# Designing an antibody Fv against a helix-turn-helix type 11 domain protein

The target is a helix-turn-helix type 11 domain protein from Acetivibrio thermocellus.

Target sequence: MELVIVLPPQVTCRAYDEFDESCIEKCDNGWFRVTAKVAEDNWLYSFLRSLGKDVCIISPEHLKEKFKQEDIKTL

Starting Fv, numbered sequentially along each chain: VH: QVQLQQSGPEDVKPGASVKISCKASGYSISGGFGYFNWVKQSPGKGLEWLAHINVDGNSNYNPSLKSRATLTVDKSSSTVYLELRSLTSEDSSVYYCARSPGFVKGLQMKYWGQGTTVTVSS VL: DIVMTQTPSSLPVSLGDQASISCRSSQSLLDSDGETYLEWYLQKPGQSPKLLIYKVSNRLSGVPDRFSGSGSGTDFTLKISRVEAEDLGIYYCFQFLQGTGTFGAGTKLELK

A model of the two together, with the target as the first chain:
Amino acid sequence: MELVIVLPPQVTCRAYDEFDESCIEKCDNGWFRVTAKVAEDNWLYSFLRSLGKDVCIISPEHLKEKFKQEDIKTL
Amino acid sequence: QVQLQQSGPEDVKPGASVKISCKASGYSISGGFGYFNWVKQSPGKGLEWLAHINVDGNSNYNPSLKSRATLTVDKSSSTVYLELRSLTSEDSSVYYCARSPGFVKGLQMKYWGQGTTVTVSS
Amino acid sequence: DIVMTQTPSSLPVSLGDQASISCRSSQSLLDSDGETYLEWYLQKPGQSPKLLIYKVSNRLSGVPDRFSGSGSGTDFTLKISRVEAEDLGIYYCFQFLQGTGTFGAGTKLELK
């Protein structure tokens, strides 16, 4: 599954600690985009929940639907 | 930055067990997103990857351990333990813990502890 | 399990020399995702190992650009364009493709 998320500057270390550095792109607004091929499992869900309001899920759509009632942002 | 602090040196007799620890600090690792790896280095020899575990208990063990090792994790203290049983002189080594990111396929062990020396002597 | 063979075992150099270290795996390190998973570590005297290069050629942040990795399939090379004193130590290649990690035996980069 290809995951696309964005993270604000205050949690940048979470991206570099948990993802391949080549998957991380700094955006113009100082936010970081992570584009990574990951397994979809409870491990991923726990990670996204741990970030809560500090993560925004860009894709895939079914993951945005899964978390729309939680403290995780979706666009 | 994640920092890894290992327990102190162990001097034990053949046939005993040892339990060594690796505590993570720095940025929060609550939620258990990386793997904690154990790597052995015997005197005059290279590195040997032993095992790893995440806080959900997902683990892989090198078959060379012959089921003599157990990894456990204490999520509340961000501490991983390696227990080695039925020790012999061949287990006398430095044991490193190393953390790899949770969402990579190669391990990419970016953060390393200082090492724990285990000496097995009669 | 995948055997990693490094050559040479010892590489004497003068400072400023080019250095080249070879690693061969017993099986292809190409994954089904199209990426190749080969890593290089350096252990300096009296220190813990540290990651230099991942996925064959990607330098970790803070690793000088005089280090370069290359290769594919089963044959890989680490090059140092101009050896500095801080580069001395033992270099290990490493893979973790199928649930068991394996290191090469190491290559000691040392002064002549």
């Amino acid at each position: 599954m290809e995951l696309v998320i964005v993270l604000p500057p205050q949690v940048t270390c979470r991206a570099y600690d948990e993802f391949d550095e080549s998957c991380i792109e700094k955006c113009d607004n100082g936010w970081f985009r992570v584009t990574a091929k990951v397994a979809e499992d409870n491990w991923l869900y726990s990670f996204l929940r741990s970030l809560g309001k500090d993560v925004c899920i860009i894709s895939p759509e079914h993951l945005k639907e899964k978390f729309k009632q939680e403290d995780i942002k979706t666009l | 930055q994640v920092q890894l602090q290992q327990s102190g040196p162990e001097d034990v007799k053949p046939g005993a067990s040892v339990k060594i620890s690796c505590k993570a600090s720095g940025y929060s690792i609550s939620g258990g997103f990386g793997y904690f790896n154990w790597v052995k280095q015997s005197p005059g020899k290279g590195l040997e990857w032993l095992a790893h575990i995440n806080v959900d208990g997902n683990s892989n063990y090198n078959p060379s351990l012959k089921s003599r090792a157990t990894l456990t994790v204490d999520k509340s203290s961000s501490t991983v333990y390696l227990e080695l049983r039925s020790l012999t002189s061949e287990d006398s080594s430095v044991y490193y813990c190393a953390r790899s990111p949770g969402f990579v396929k190669g391990l990419q062990m970016k953060y390393w502890g200082q090492g724990t020396t285990v000496t097995v002597s009669s | 399990d995948i055997v990693m063979t490094q050559t040479p075992s010892s590489l004497p150099v003068s400072l400023g020399d080019q250095a080249s270290i070879s690693c061969r795996s017993s099986q292809s390190l190409l994954d089904s995702d199209g990426e190749t998973y080969l890593e290089w570590y350096l252990q300096k005297p009296g220190q813990s190992p540290k990651l230099l290069i991942y996925k064959v050629s990607n330098r970790l942040s803070g690793v000088p650009d005089r280090f370069s990795g290359s290769g594919s399939g089963t044959d890989f090379t680490l090059k140092i364009s101009r050896v500095e004193a801080e580069d001395l130590g033992i270099y290990y290649c490493f893979q973790f493709l199928q649930g068991t990690g394996t290191f090469g035996a190491g290559t000691k980069l040392e002064l002549k």

Every structure here, and every gain, loss or neutral effect, is a computational estimate rather than a measurement.

## Heavy chain, G to T at position 32

The first candidate replaces G with T at heavy position 32, in CDR-H1, and ranks worse than the starting design. G32 only grazes the target's W43. T32 lies near the target's R14, D17 and E18, but settles firmly against none of them.

Several other contacts shift. Heavy R99 moves its salt bridge from the target's E18 to D17, heavy Y27 gains a hydrogen bond to D17, and heavy N58 meets W43. Meanwhile, heavy F33 leaves the target's S50 and heavy Q108 loses its hydrogen bond to D20. A plausible reading is that the short, branched side chain disturbs the loop without adding enough contact of its own. The starting design is retained.

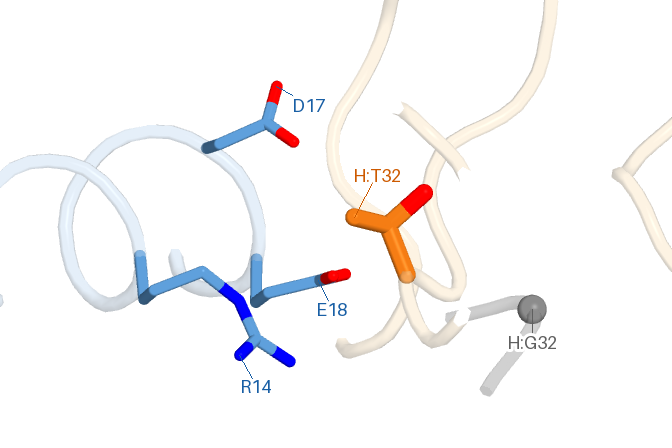
The G to T replacement at heavy position 32, with the old residue in gray, the new one in orange and the target's R14, D17 and E18 in blue. Here and below, any dashes link polar atoms that lie close in one sampled model; the description keeps to bonds found in a majority of the models.

## Light chain, S to N at position 61

Replacing S with N at light position 61, in CDR-L2, leaves the ranking about the same. S61 hydrogen-bonds to the target's E21 through both its backbone and its side chain. N61 keeps the backbone bond, while its side chain simply rests against E21. Elsewhere, the backbone of heavy G34 loses its hydrogen bond to the target's E18.

The serine hydroxyl therefore seems dispensable, at least when another small polar residue takes its place. With no advantage to show, the replacement is not carried forward.

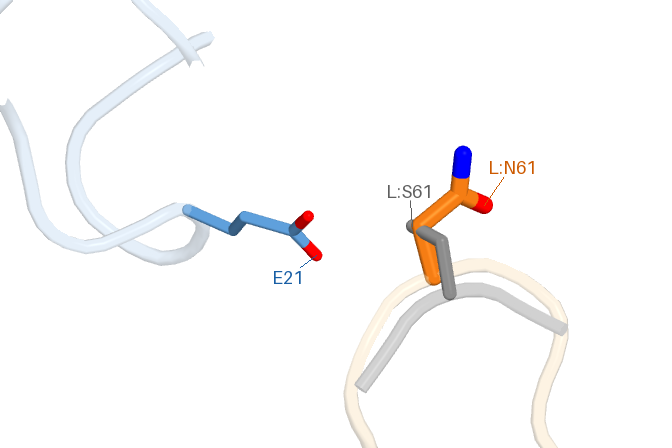
The S to N replacement at light position 61, shown with the target's E21.

## Heavy chain, F to Y at position 33

The predicted effect of F to Y at heavy position 33, in CDR-H1, is negative. F33 lies against the target's E18 and across a helical face formed by W43, S46, F47 and S50. Y33 keeps W43, S46 and F47 and makes a backbone hydrogen bond to E18, but no longer nestles against E18 or S50.

Tyrosine differs by just a hydroxyl, which needs both room and a polar partner. No hydrogen bond appears for it here, so it may be a burden on a ring that already fits well. F33 stays.

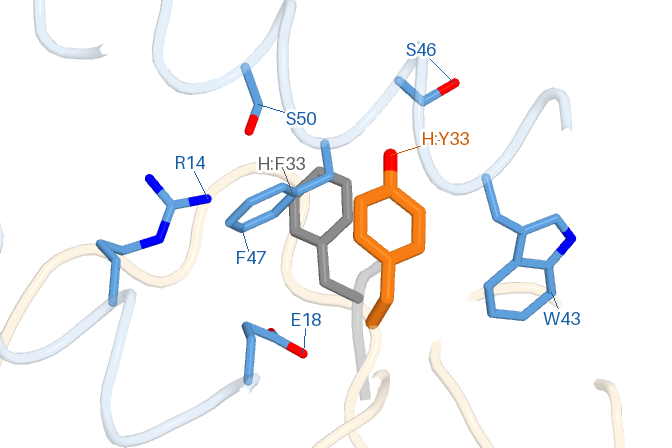
The F to Y replacement at heavy position 33, with the target's R14, E18, W43, S46, F47 and S50.

## Light chain, Y to H at position 54

The candidate with Y to H at light position 54 scores below the best design so far. Although it is a framework residue, Y54 takes part in the interface, leaning on the target's loop residue D20 and hydrogen-bonding to the backbone of S22.

With H54, the complex cannot be modelled reliably, so there are no new contacts to interpret. Histidine is shorter and may be unable to do both of tyrosine's jobs. The replacement is dropped.

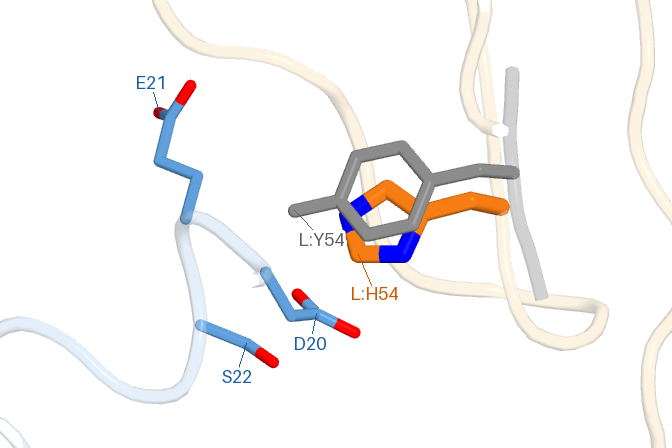
The Y to H replacement at light position 54, beside the target's D20, E21 and S22.

## Light chain, Y to L at position 54

Y to L at the same light position is disfavored by the calculation. L54 only brushes the target's D20 and S22, and its side chain cannot form tyrosine's hydrogen bond. Light S61 also loses its side-chain bond to the target's E21. Heavy Y111 loses its hydrogen bond to D17, while heavy R99 gains a salt bridge there.

Neither a smaller polar ring nor an aliphatic group substitutes for Y54. Together, the two candidates suggest that the site needs the reach of a full ring tipped with a hydroxyl. Y54 is kept.

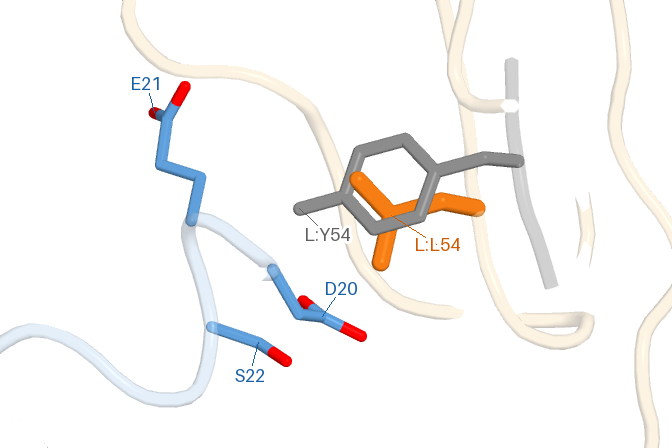
The Y to L replacement at light position 54, beside the target's D20, E21 and S22.

## Heavy chain, V to T at position 104

Replacing V with T at heavy position 104, in CDR-H3, is expected to reduce affinity. V104 sits against the target's loop residues F19 and D20, whereas T104 retains only a faint contact with D20. Heavy R99 again trades the target's E18 for D17, and light Y54 gains contact with E21. Hydrogen bonds from heavy G102 to E18 and from heavy Y111 to D17 are lost.

Valine and threonine have nearly the same shape, so the likely cause is polarity: a hydroxyl is a poorer neighbor than a methyl for the ring of F19. The design keeps V104.

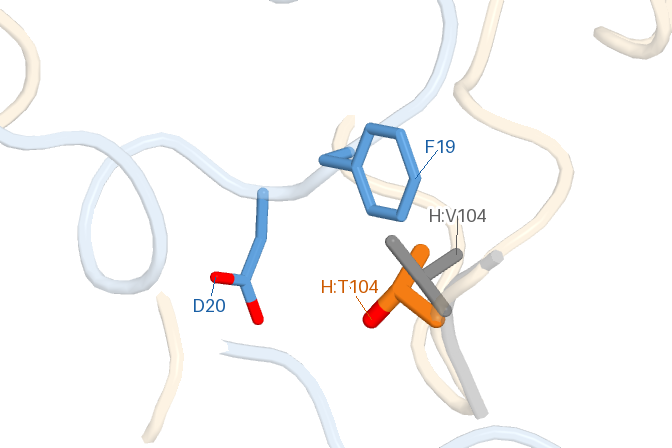
The V to T replacement at heavy position 104, with the target's F19 and D20.

## Heavy chain, G to E at position 34

With G to E at heavy position 34, in CDR-H1, the candidate ranks far worse. In the best design so far, the backbone of G34 hydrogen-bonds to the target's E18. No trustworthy arrangement of the complex emerges for E34.

Glycine allows a close backbone approach. Glutamate probably crowds that approach, and it also brings a negative charge toward the target's acidic D17 and E18. This one replacement cannot separate size from charge, and it is discarded.

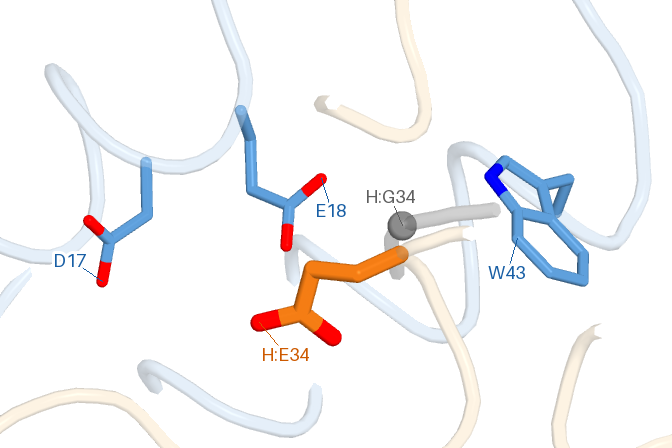
The G to E replacement at heavy position 34, with the target's D17, E18 and W43.

## Heavy chain, F to Y at position 103

F to Y at heavy position 103, in CDR-H3, has a large negative predicted effect. F103 makes a backbone-to-backbone hydrogen bond with the target's E18, and its side chain is surrounded by E18, F19, V38, W43, L44 and F47. These residues come from helices, a loop and a strand to form a mostly hydrophobic pocket.

The placement of the Y103 candidate is too uncertain to describe. Presumably the pocket offers neither space nor a partner for the added hydroxyl. F103 remains.

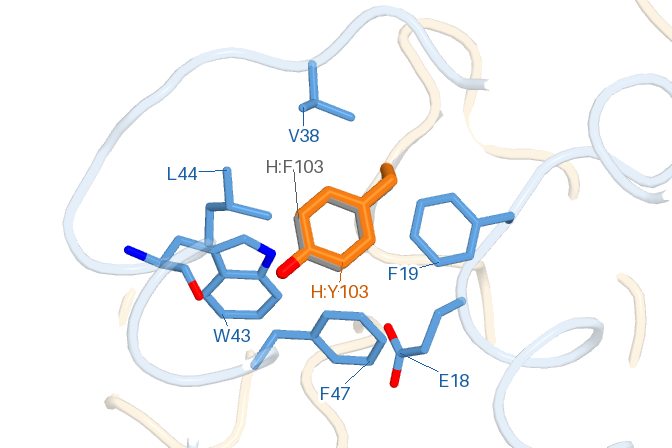
The F to Y replacement at heavy position 103, among the target's E18, F19, V38, W43, L44 and F47.

## Heavy chain, M to L at position 109

The predicted effect of M to L at heavy position 109, in CDR-H3, is neutral. Neither residue keeps a consistent contact with the target, and the only gain is a backbone hydrogen bond from heavy F33 to the target's W43.

Exchanging hydrophobic residues of similar size away from the interface seems to matter little. The starting design is still the best design so far.

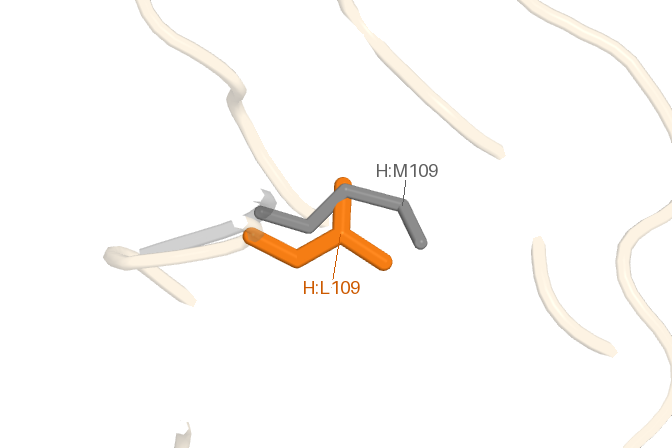
The M to L replacement at heavy position 109, with no target residue close enough to be drawn.

## Light chain, D to K at position 33

The calculation disfavors D to K at light position 33, in CDR-L1. D33 makes only a glancing contact with K37, on a strand of the target, and the K33 candidate yields no dependable model of the complex.

Charges act beyond the range of direct contact, so reversing this one may turn a weak attraction to the target's K37 into a repulsion. That explanation is tentative. D33 is retained.

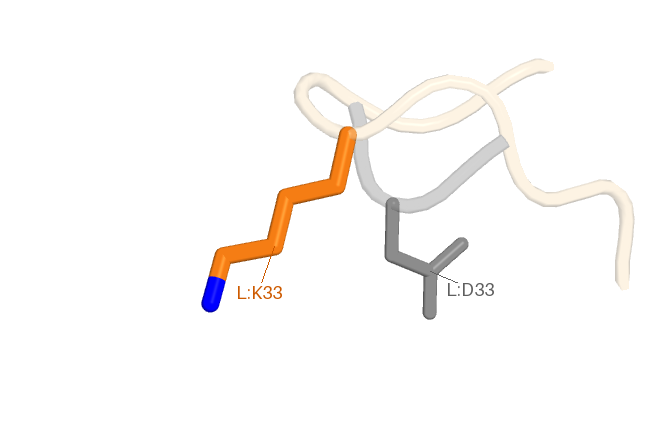
The D to K replacement at light position 33, with no target residue near enough to appear.

## Heavy chain, G to L at position 31

Replacing G with L at heavy position 31, in CDR-H1, is expected to enhance affinity. Neither G31 nor L31 holds a lasting contact with the target. The one addition is in CDR-H2, where heavy V55 comes to rest against the target's W43.

The contacts do not really explain this result. Leucine permits fewer backbone conformations than glycine and might steady the loop, but that is conjecture. This candidate becomes the best design so far, and L31 is carried forward.

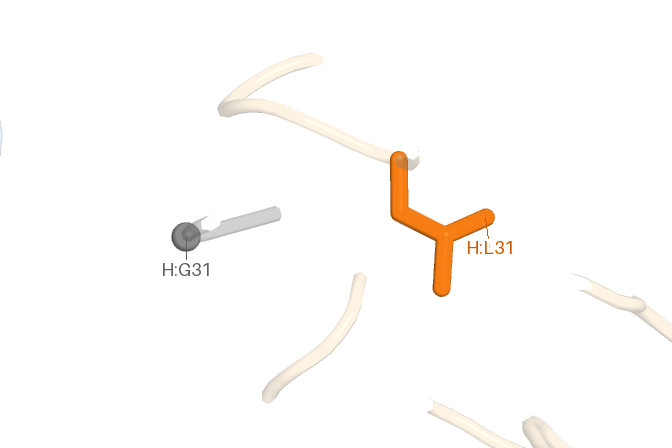
The G to L replacement at heavy position 31, with the old binder laid onto the new pose and no target residue close enough to be drawn.

## Heavy chain, F to K at position 103

On the L31 background, F to K at heavy position 103 scores far below the best design so far. Where F103 fills the pocket lined by the target's F19, V38, W43, L44 and F47, K103 leaves the binding arrangement unresolved.

The target's acidic E18 is nearby, but burying a charge among hydrophobic residues is costly, and a thin, flexible chain is unlikely to reproduce the surface of a ring. The replacement is not kept.

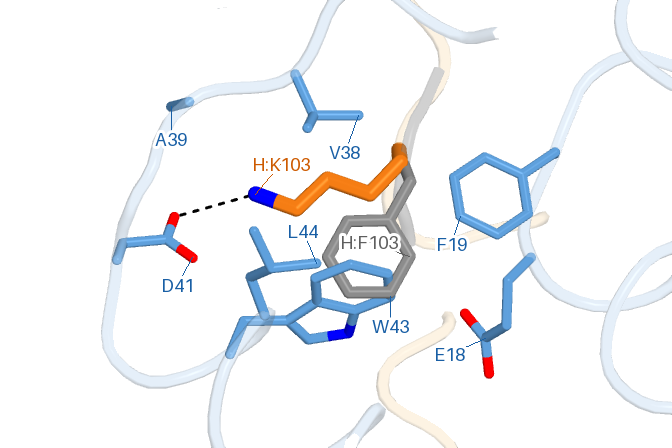
The F to K replacement at heavy position 103, with the target's E18, F19, V38, A39, D41, W43 and L44.

## Heavy chain, F to I at position 103

The candidate with F to I at heavy position 103 ranks far worse than the best design so far. The extensive contacts of F103 again give way to a complex that cannot be placed with confidence.

Isoleucine is uncharged and nonpolar, so hydrophobicity alone appears insufficient. Taken together, Y, K and I suggest that the pocket selects for the size, flatness and nonpolar character of phenylalanine. F103 stays.

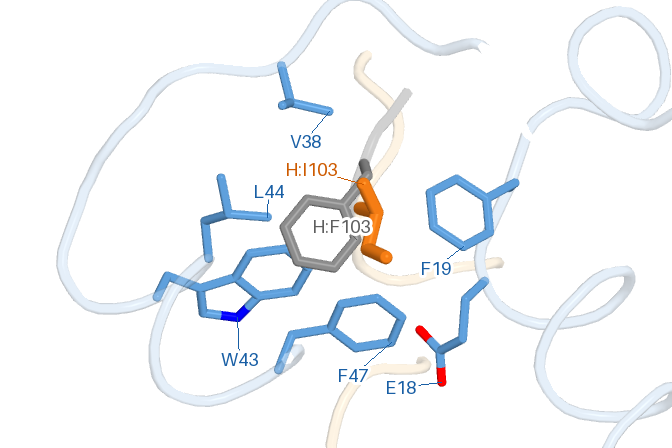
The F to I replacement at heavy position 103, among the target's E18, F19, V38, W43, L44 and F47.

## Heavy chain, P to L at position 101

P to L at heavy position 101, in CDR-H3, is expected to reduce affinity. In the best design so far, P101 rests against the target's E18, and L101 reaches both D17 and E18. However, heavy F33 loses contact with the target's S50, and light Y54 no longer lies against S22.

A local gain can thus come with losses elsewhere. Proline restricts the backbone and may help position heavy G102 and F103, while the bulkier leucine may nudge the partners out of register. P101 is retained.

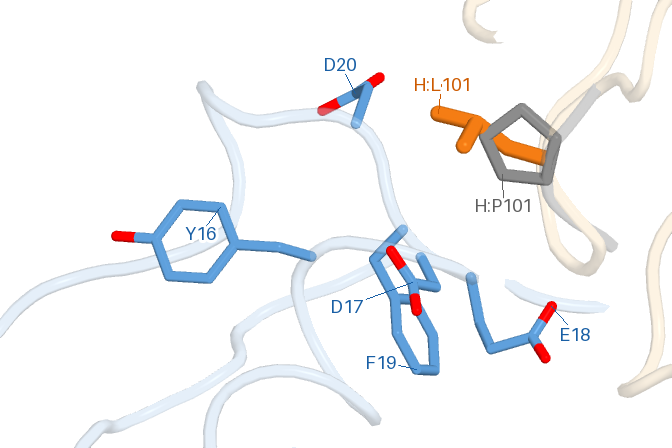
The P to L replacement at heavy position 101, with the target's Y16, D17, E18, F19 and D20.

## Heavy chain, G to F at position 32

G to F at heavy position 32, in CDR-H1, is strongly favored by the calculation. In the L31 design, G32 only skims the target's E18, whereas F32 lies against both D17 and E18. Heavy Y27 gains contact with the target's R14 and a hydrogen bond to D17, and the backbone of heavy L31 now bonds to R14. In exchange, the side chain of heavy F33 leaves E18, heavy V55 leaves W43, and heavy R99 loses a hydrogen bond to the backbone of D17.

Even acidic residues have nonpolar carbons that a ring can cover. F32 probably supplies a broad surface that the shorter T32 could not, drawing CDR-H1 against this helix. The bond from heavy Y27 to D17 also appeared with T32, so it is unlikely to explain the gain alone. Because F32 was tested only with L31, and T32 only without it, the comparison is imperfect. F32 is carried forward.

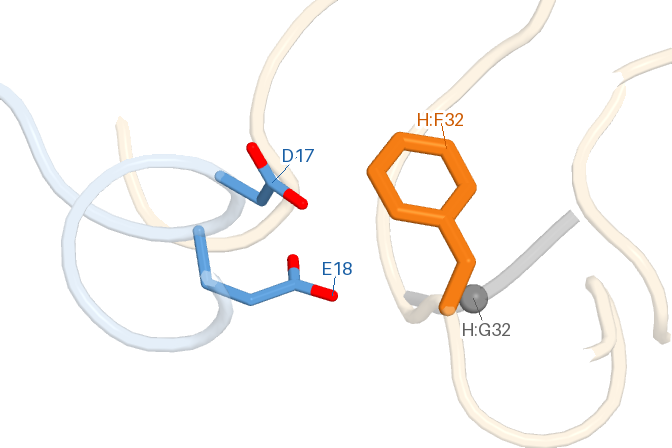
The G to F replacement at heavy position 32, with the target's D17 and E18.

## The resulting design

The best design overall carries two heavy-chain replacements, G to L at position 31 and G to F at position 32. It ranks far better than the starting design, and its interface is predicted with confidence.

Final sequence: VH: QVQLQQSGPEDVKPGASVKISCKASGYSISLFFGYFNWVKQSPGKGLEWLAHINVDGNSNYNPSLKSRATLTVDKSSSTVYLELRSLTSEDSSVYYCARSPGFVKGLQMKYWGQGTTVTVSS VL: DIVMTQTPSSLPVSLGDQASISCRSSQSLLDSDGETYLEWYLQKPGQSPKLLIYKVSNRLSGVPDRFSGSGSGTDFTLKISRVEAEDLGIYYCFQFLQGTGTFGAGTKLELK

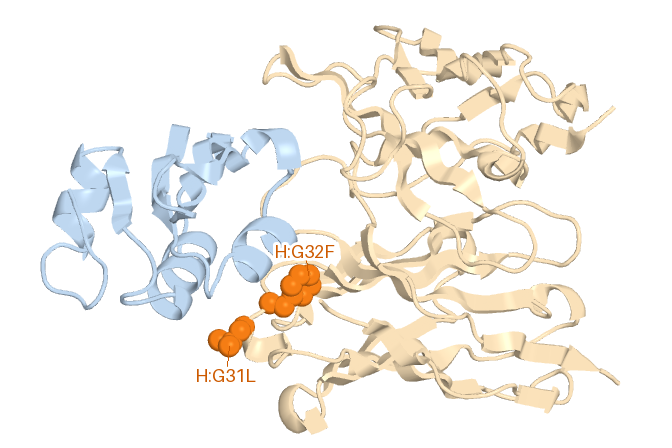
The whole final complex, with the target in pale blue, the binder in pale orange and the side chains that differ from the start as orange spheres.

## What this target wants from a binder

The predictions favor two phenylalanine anchors: heavy F103 in the pocket formed by the target's F19, V38, W43, L44 and F47, and heavy F33 across its W43 helix. They also favor a large ring at heavy 32 against the target's D17 and E18, with leucine preceding it. The target's E18 is held by backbone hydrogen bonds from heavy F33, G34, G102 and F103, so a close approach there appears important, and glycine at heavy 34 and proline at heavy 101 are best kept.

Around these anchors, the predictions favor nonpolar valine at heavy 104 beside the target's F19, tyrosine at light 54 reaching D20 and S22, and aspartate over lysine at light 33 near K37. The modelled salt bridges from heavy R99 to D17 and from light K55 to D20 complement the target's acidic surface, though neither position was varied. Light 61 and heavy 109 each tolerate the conservative replacement tried.

The calculations argue against adding hydroxyls at heavy 33, 103 or 104, putting a charged or aliphatic residue in place of heavy F103, placing glutamate at heavy 34, and shortening light Y54.